A protein surface made largely of charged side chains and exposed loop backbone is difficult to bind, because each polar group that a partner covers must be compensated for the water it loses. The site considered here, on the RGS domain of bovine regulator of G-protein signaling 4, poses this problem to a helical minibinder of 71 residues. All structures and binding effects below are computed estimates, presumably reasonable but not measured.

Target sequence: SLENLISHECGLAAFKAFLKSEYSEENIDFWISCEEYKKIKSPSKLSPKAKKIYNEFISVQATKEVNLDSCTREETSRNMLEPTITCFDEAQRKIFNLMEKDSYRRFLKSRFYLDLV

Starting binder: SPDKDRLVRLVLESPDPRYRRFYELYRERARDGDERDALQWFAKKALRIGEARGLAAIAEAARAVLAELAQ

Predicted complex (target, then binder):
Amino acid sequence: SLENLISHECGLAAFKAFLKSEYSEENIDFWISCEEYKKIKSPSKLSPKAKKIYNEFISVQATKEVNLDSCTREETSRNMLEPTITCFDEAQRKIFNLMEKDSYRRFLKSRFYLDLV
Amino acid sequence: SPDKDRLVRLVLESPDPRYRRFYELYRERARDGDERDALQWFAKKALRIGEARGLAAIAEAARAVLAELAQ
Repeated sequence: SLENLISHECGLAAFKAFLKSEYSEENIDFWISCEEYKKIKSPSKLSPKAKKIYNEFISVQATKEVNLDSCTREETSRNMLEPTITCFDEAQRKIFNLMEKDSYRRFLKSRFYLDLV
Repeated sequence: SPDKDRLVRLVLESPDPRYRRFYELYRERARDGDERDALQWFAKKALRIGEARGLAAIAEAARAVLAELAQ
């Protein structure tokens, strides 16, 4: 499964390289950033990090914008007023599903996967 | 719009299947009533790829679409 693949360092690295070859690495970069965000223990660090992730991946002005529907983007934008540890969970889930639906099956047929196994 | 039509034509004429996949993702989102935001995402993606691969026509068309959307 995609979940099992990216739980391993080598699997994650191979999948990211594949996405780079398809100009879609922002999807896994966003997912990784969300995983790191959820590990933050200090409440004072939540807001600055959340805003960095939003500006890099979600804002309509982001150069690494991930493909999210406007409803999810607007809700995430509202959450930036007082970010919680879960504020990216819905967006993260949707991007994971996009990678699984769009990219993962091609990855399994690619040289990136075949060289890994 | 003429700028959008040009960008779409250039992307669909490309032999690279990666561009067609991005167009299909845009169409899926546009079909759900999210046309303006979807077009902006698509144009930004096309611009990034056009600049990275030296595809001046696609990059120019993408910039035109983005300028139109900024109004």

Each mutant is made from the template, the best design so far, and its changes are carried forward only if it improves on that template.

The first mutant combines K44R, R53L and Q71A. Binder K44 hydrogen-bonds to the backbone of target V60 and A62 and pairs with E65, while R53 grazes target Y23 and Q71 has no steady partner. Predicted binding shows a slight loss. R44 keeps the backbone bonds but gives up the salt bridge, a possible cost that cannot be separated from the other changes.

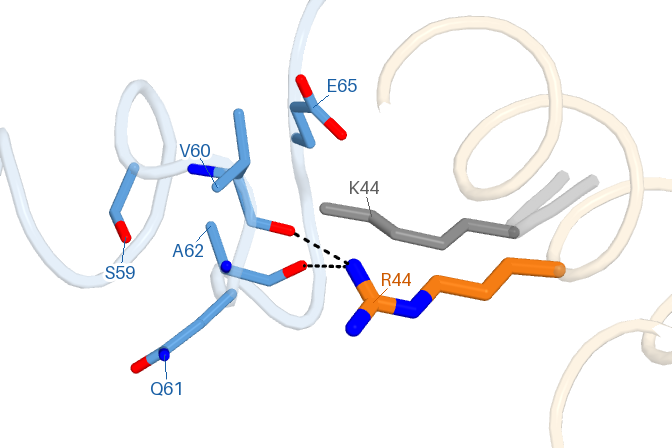
K44R near target V60, A62 and E65, with the old side chain gray, the new one orange and target residues blue. The close-ups each come from a single predicted structure, whose polar contacts are dashed; the text goes by what most predictions agree on, which may be fewer bonds.

F22H and Q40S next accompany K44R. Binder F22 rests against target Y23, and Q40, like K44, bonds to the target's V60 backbone. The modelled complex seems more loosely bound. H22 reaches the backbone of target E22, but S40 disengages and R44 retains only the E65 salt bridge, suggesting a weakened hold on that target loop.

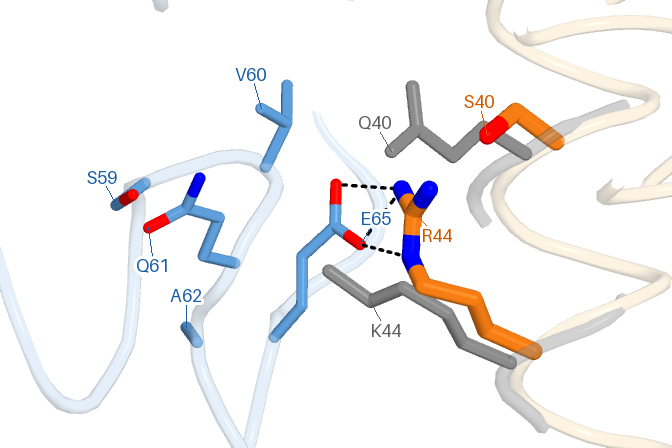
K44R and Q40S beside target V60, A62 and E65.

Q40W, I49L and A52E alter the same glutamine and two residues near target Y23, which I49 packs against and A52 only brushes. This mutant is predicted to bind less favorably than the template. W40 and L49 preserve the old contacts and E52 stays marginal. Binder R18 loses its packing on Y23, but the contacts offer no clear explanation.

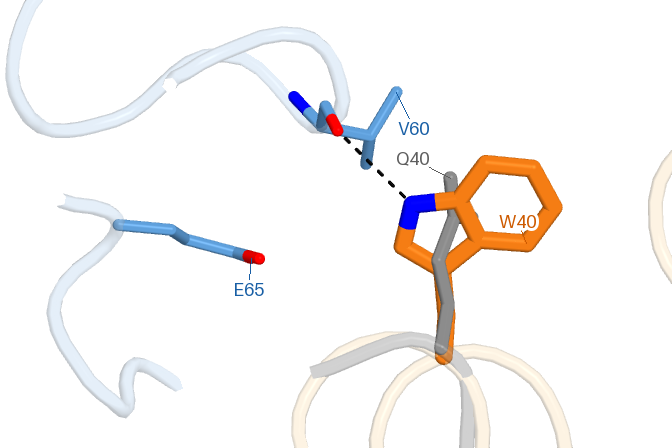
Q40W with target V60 and E65.

L25Q, E28D and R29Y lie in the second helix. L25 is loosely engaged, E28 pairs with target K101, and R29 bonds to target N67 and the L68 backbone. The predicted result is parity with the template. D28 loses its partner, while Y29 bonds to target E65 and R73 and the Q25 backbone to N67, so gains may offset losses.

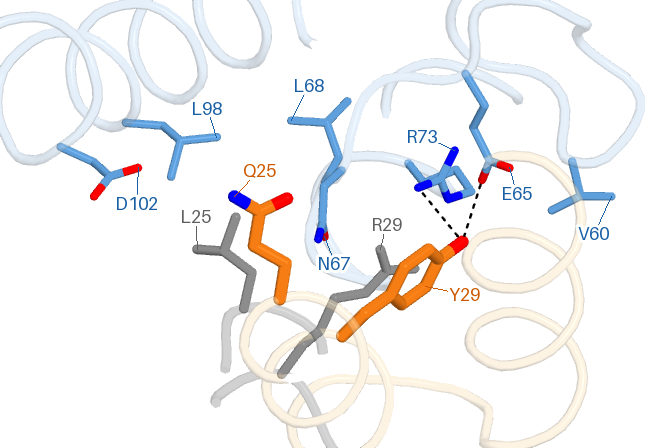
R29Y and L25Q among target E65, N67, L68 and R73.

R53E reverses the charge of a third-helix residue that scarcely reaches target Y23. The modelled complex seems slightly more tightly bound, and this mutant becomes the template. E53 packs against the tyrosine and hydrogen-bonds to it, probably because a carboxylate is a good acceptor for the phenolic hydroxyl.

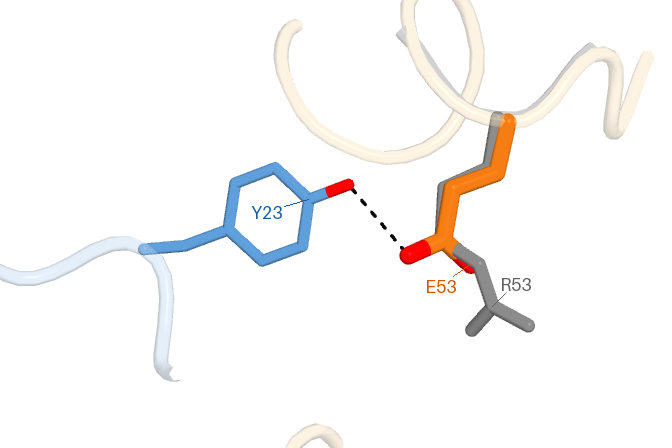
R53E beside target Y23.

K44R is now made alone, replacing the lysine that engages target V60, A62 and E65. The mutant is computed to bind about as favorably as the template. Arginine keeps the backbone bonds without the E65 salt bridge, suggesting that this ion pair is dispensable here or is offset by shifts elsewhere.

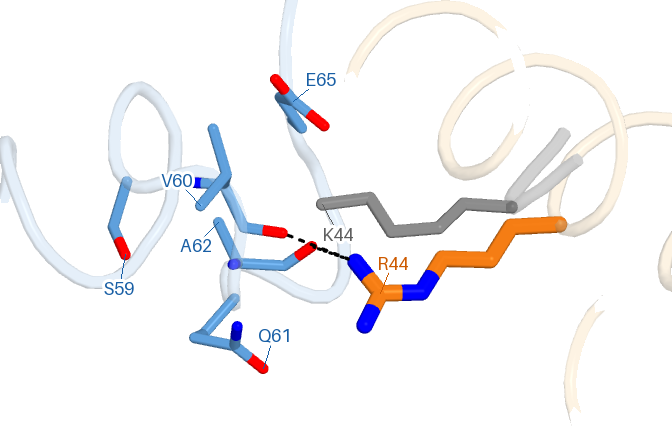
K44R against target V60, Q61, A62 and E65.

R21Y, K45I and R48E replace basic residues facing target acids: R21 pairs with E22 and D102, K45 with E26, and R48 with E25 and E26. Predicted binding suffers a large loss. The binder can no longer be placed reliably, so new contacts cannot be read. Removing positive charges and adding a negative one probably destroys the electrostatic match with this patch.

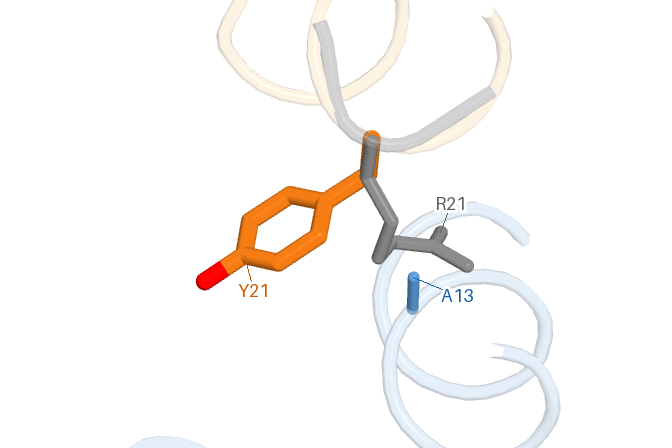
R21Y with target A13, the old binder laid onto the new pose.

F22H, D37E and A52N change two residues lying against target Y23 and the aspartate paired with target R73. The modelled complex seems more tightly bound, and all three enter the template. H22 and N52 still pack on Y23, and H22 adds a bond to the target's E22 backbone. E37 keeps the salt bridge while reaching target V60 and S70. Its extra methylene plausibly helps, although no change is isolated.

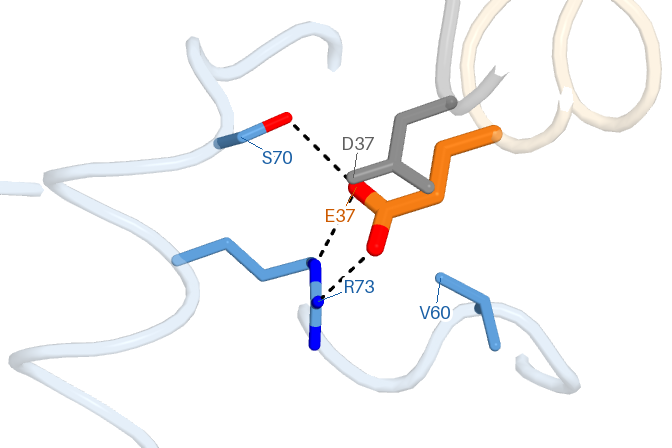
D37E with target V60, S70 and R73.

R48Q neutralizes an arginine that lies on target Y23 and pairs with E25 and E26. From simulations, the mutant is expected to bind about as favorably as the template. Q48 retains only the packing, so those salt bridges apparently add little, as is common for ion pairs that compete with water.

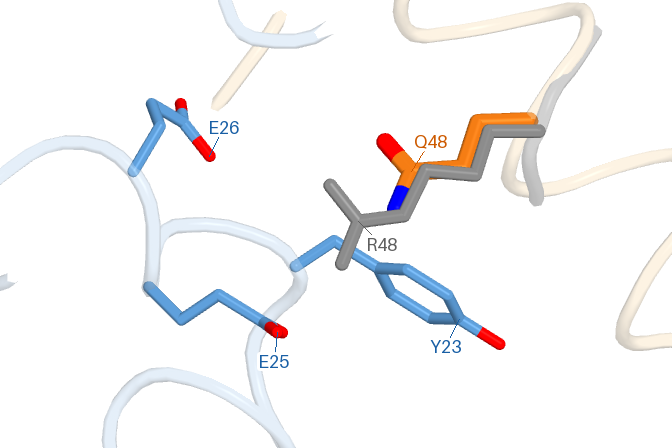
R48Q near target Y23, E25 and E26.

Y19L is then combined with K44R and R48Q. Y19 has no steady target contact, K44 holds target V60, A62 and E65, and R48 meets target Y23, E25 and E26. Predicted binding shows a slight gain, making this the template. R44 bonds to the V60 backbone and pairs with E65, while Q48 stays on Y23, joined by binder R18. Since K44R and R48Q are each neutral alone, L19 may act indirectly, still without touching the target, or the changes may cooperate.

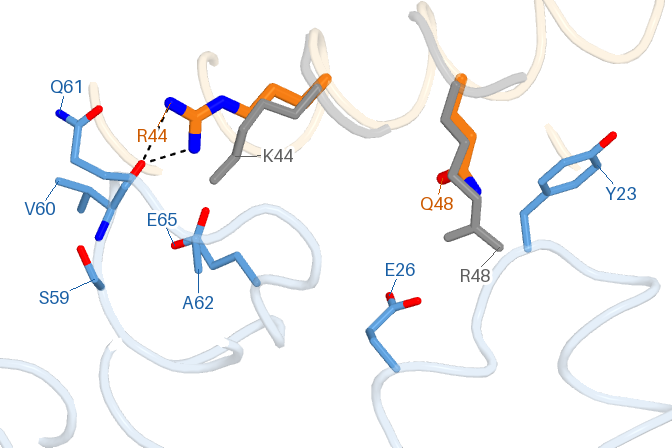
K44R and R48Q with target Y23, E26, V60 and E65.

In the mutant R18V, R21E and W41I, the outgoing arginines bond to the target's S21 backbone and pair with its E22, respectively. W41 lies across target E65 and N67 and bonds to the E65 backbone. The modelled complex seems far more loosely bound. V18 and I41 retain some packing, but their side chains cannot donate hydrogen bonds, and E21 pairs with target R106 while approaching the like-charged D102. Each change could contribute.

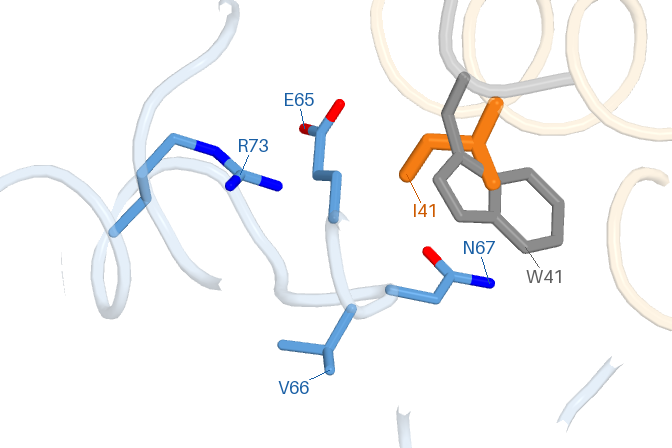
W41I against target E65, V66, N67 and R73.

L25S, E28W and I49E replace two marginal contacts, near target L98 and K101, and the isoleucine on target Y23. This mutant is predicted to bind far less favorably than the template. The binder shifts, W28 meets target K101 and D102, the S25 backbone bonds to target N67, and E49 disengages. A carboxylate replacing a nonpolar contact with the ring is a plausible cause, though it is not tested alone.

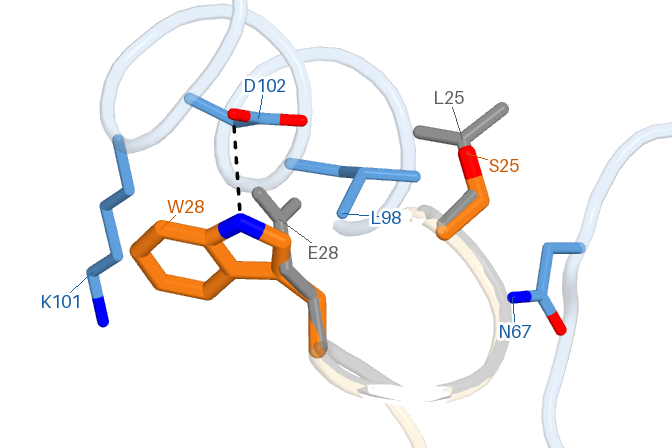
E28W and L25S with target N67, L98, K101 and D102, the old binder laid onto the new pose.

Q40S, W41Y and A56P affect a glutamine now just brushing target V60, the tryptophan on target E65 and N67, and a fourth-helix alanine with no steady partner. The predicted result is a loss. Y41 still packs and reaches target E26, but lacks the E65 backbone bond, and S40 and P56 make no lasting contact. Either a looser grip on the loop or helix distortion by proline could be responsible.

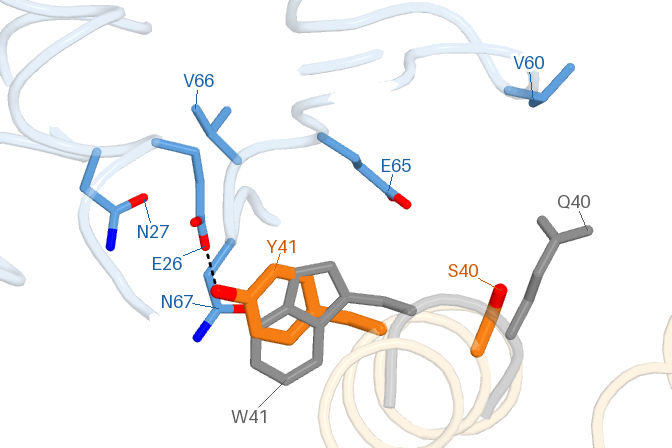
W41Y and Q40S near target E26, V60, E65 and N67.

L12E and P17D, at positions without steady target contacts, accompany E37D, which shortens the glutamate spanning target V60, S70 and R73. The modelled complex seems more loosely bound. D37 retains only V60, consistent with insufficient reach. E12 and D17 remain unengaged, although their charge may be unwelcome near an acidic surface.

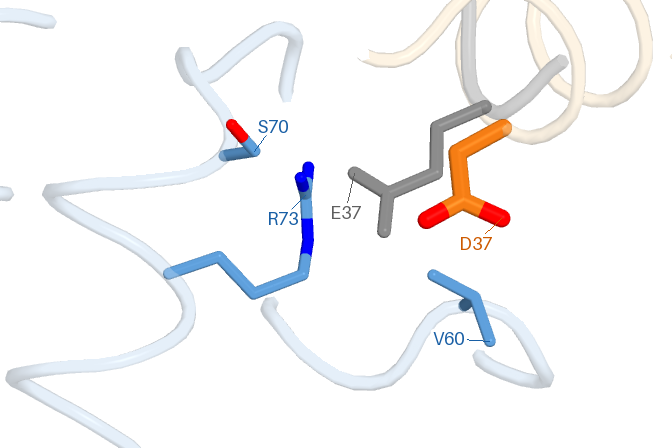
E37D with target V60, S70 and R73.

N52H replaces an asparagine resting on target Y23. The mutant is computed to bind about as favorably as the template. Histidine keeps the packing and adds a hydrogen bond to the tyrosine, which perhaps only repays the cost of displacing water.

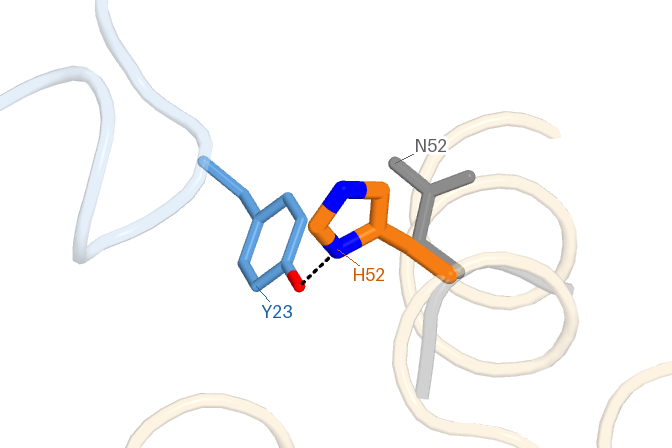
N52H beside target Y23.

E28W alone enlarges a residue at the fringe of target K101. Predicted binding is at parity with the template. W28 settles against target L98 without evident benefit. This tolerance suggests that the earlier large loss involving E28W requires L25S, I49E or both.

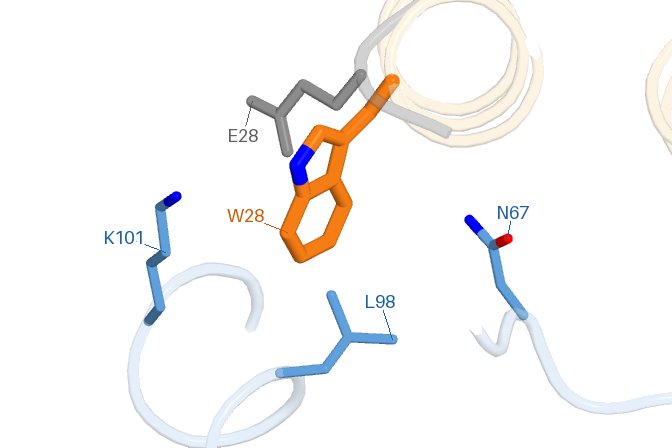
E28W near target N67, L98 and K101.

E28Q, E37D and R44A alter that fringe residue, the glutamate on target V60, S70 and R73, and the arginine holding target V60 and E65. The modelled complex seems more loosely bound. Q28 and A44 have no steady partners, and D37 retains only R73. Lost contacts at binder positions 37 and 44 are the likely cause, in unknown proportion.

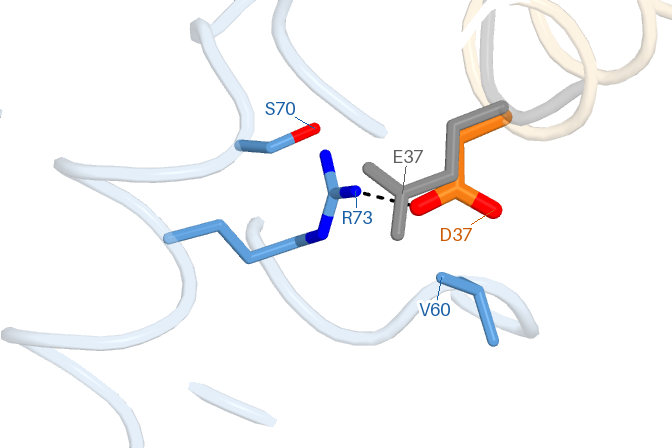
E37D beside target V60, S70 and R73.

D32G, Q48E and N52D replace an unengaged aspartate and two amides lying on target Y23. From simulations, the mutant is expected to bind about as favorably as the template. G32 remains free, both new acids keep the packing, and binder D34 gains bonds to target S70. Positions 48 and 52 thus appear fairly indifferent to charge.

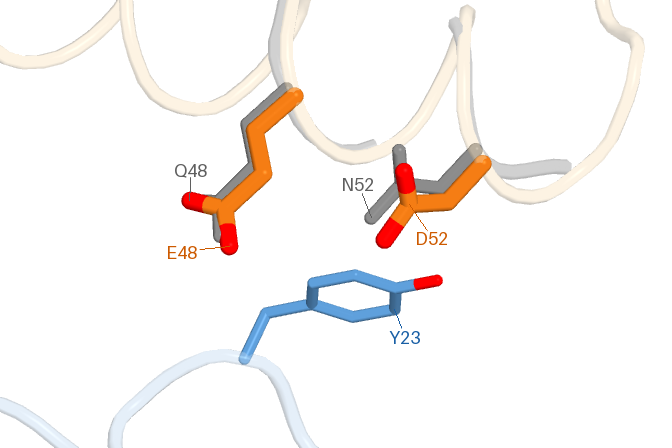
Q48E and N52D around target Y23.

L19Y, D34S and Q40S change a leucine without target contact and two residues that skim target S70 and V60, respectively. Predicted binding shows a loss. S34 remains marginal, and Y19 and S40 are unengaged. Binder R18 loses its packing on target Y23, which would fit an indirect role for position 19, but the direct contacts explain little.

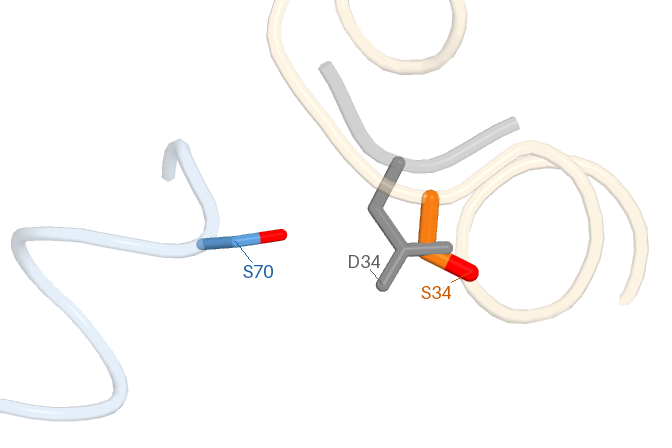
D34S beside target S70.

The best design overall therefore carries Y19L, F22H, D37E, K44R, R48Q, A52N and R53E. It is predicted to bind far better than the start, with a confidently modelled interface.

Its sequence is: SPDKDRLVRLVLESPDPRLRRHYELYRERARDGDEREALQWFARKALQIGENEGLAAIAEAARAVLAELAQ

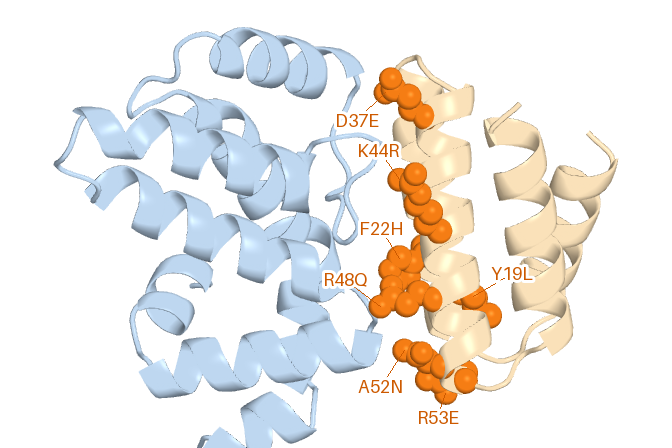
The whole final complex, with the target pale blue, the binder pale orange and side chains that differ from the start as orange spheres.

The predictions favor a binder that surrounds target Y23 with both packing and hydrogen bonds, using histidine at 22, a nonpolar residue such as isoleucine at 49, and glutamate at 53, the only change to improve predicted binding on its own. Nearby, they favor basic residues at 18, 21 and 45, facing the target's S21 backbone, E22 and E26. Along the target stretch from V60 to R73, they favor long side chains that can hydrogen-bond: tryptophan at 41, lysine or arginine at 44, and glutamate rather than aspartate at 37. Leucine at 19 and glutamine at 40 are worth retaining despite little direct contact, whereas positions 28, 48 and 52 accept varied chemistry.

The predictions disfavor stripping several positive charges from opposite the acidic patch, placing an acid at 49, and shortening the side chains that reach the target's loop backbone. Most of these preferences are inferred from changes made together, so they are firmer for groups of residues than for any single position.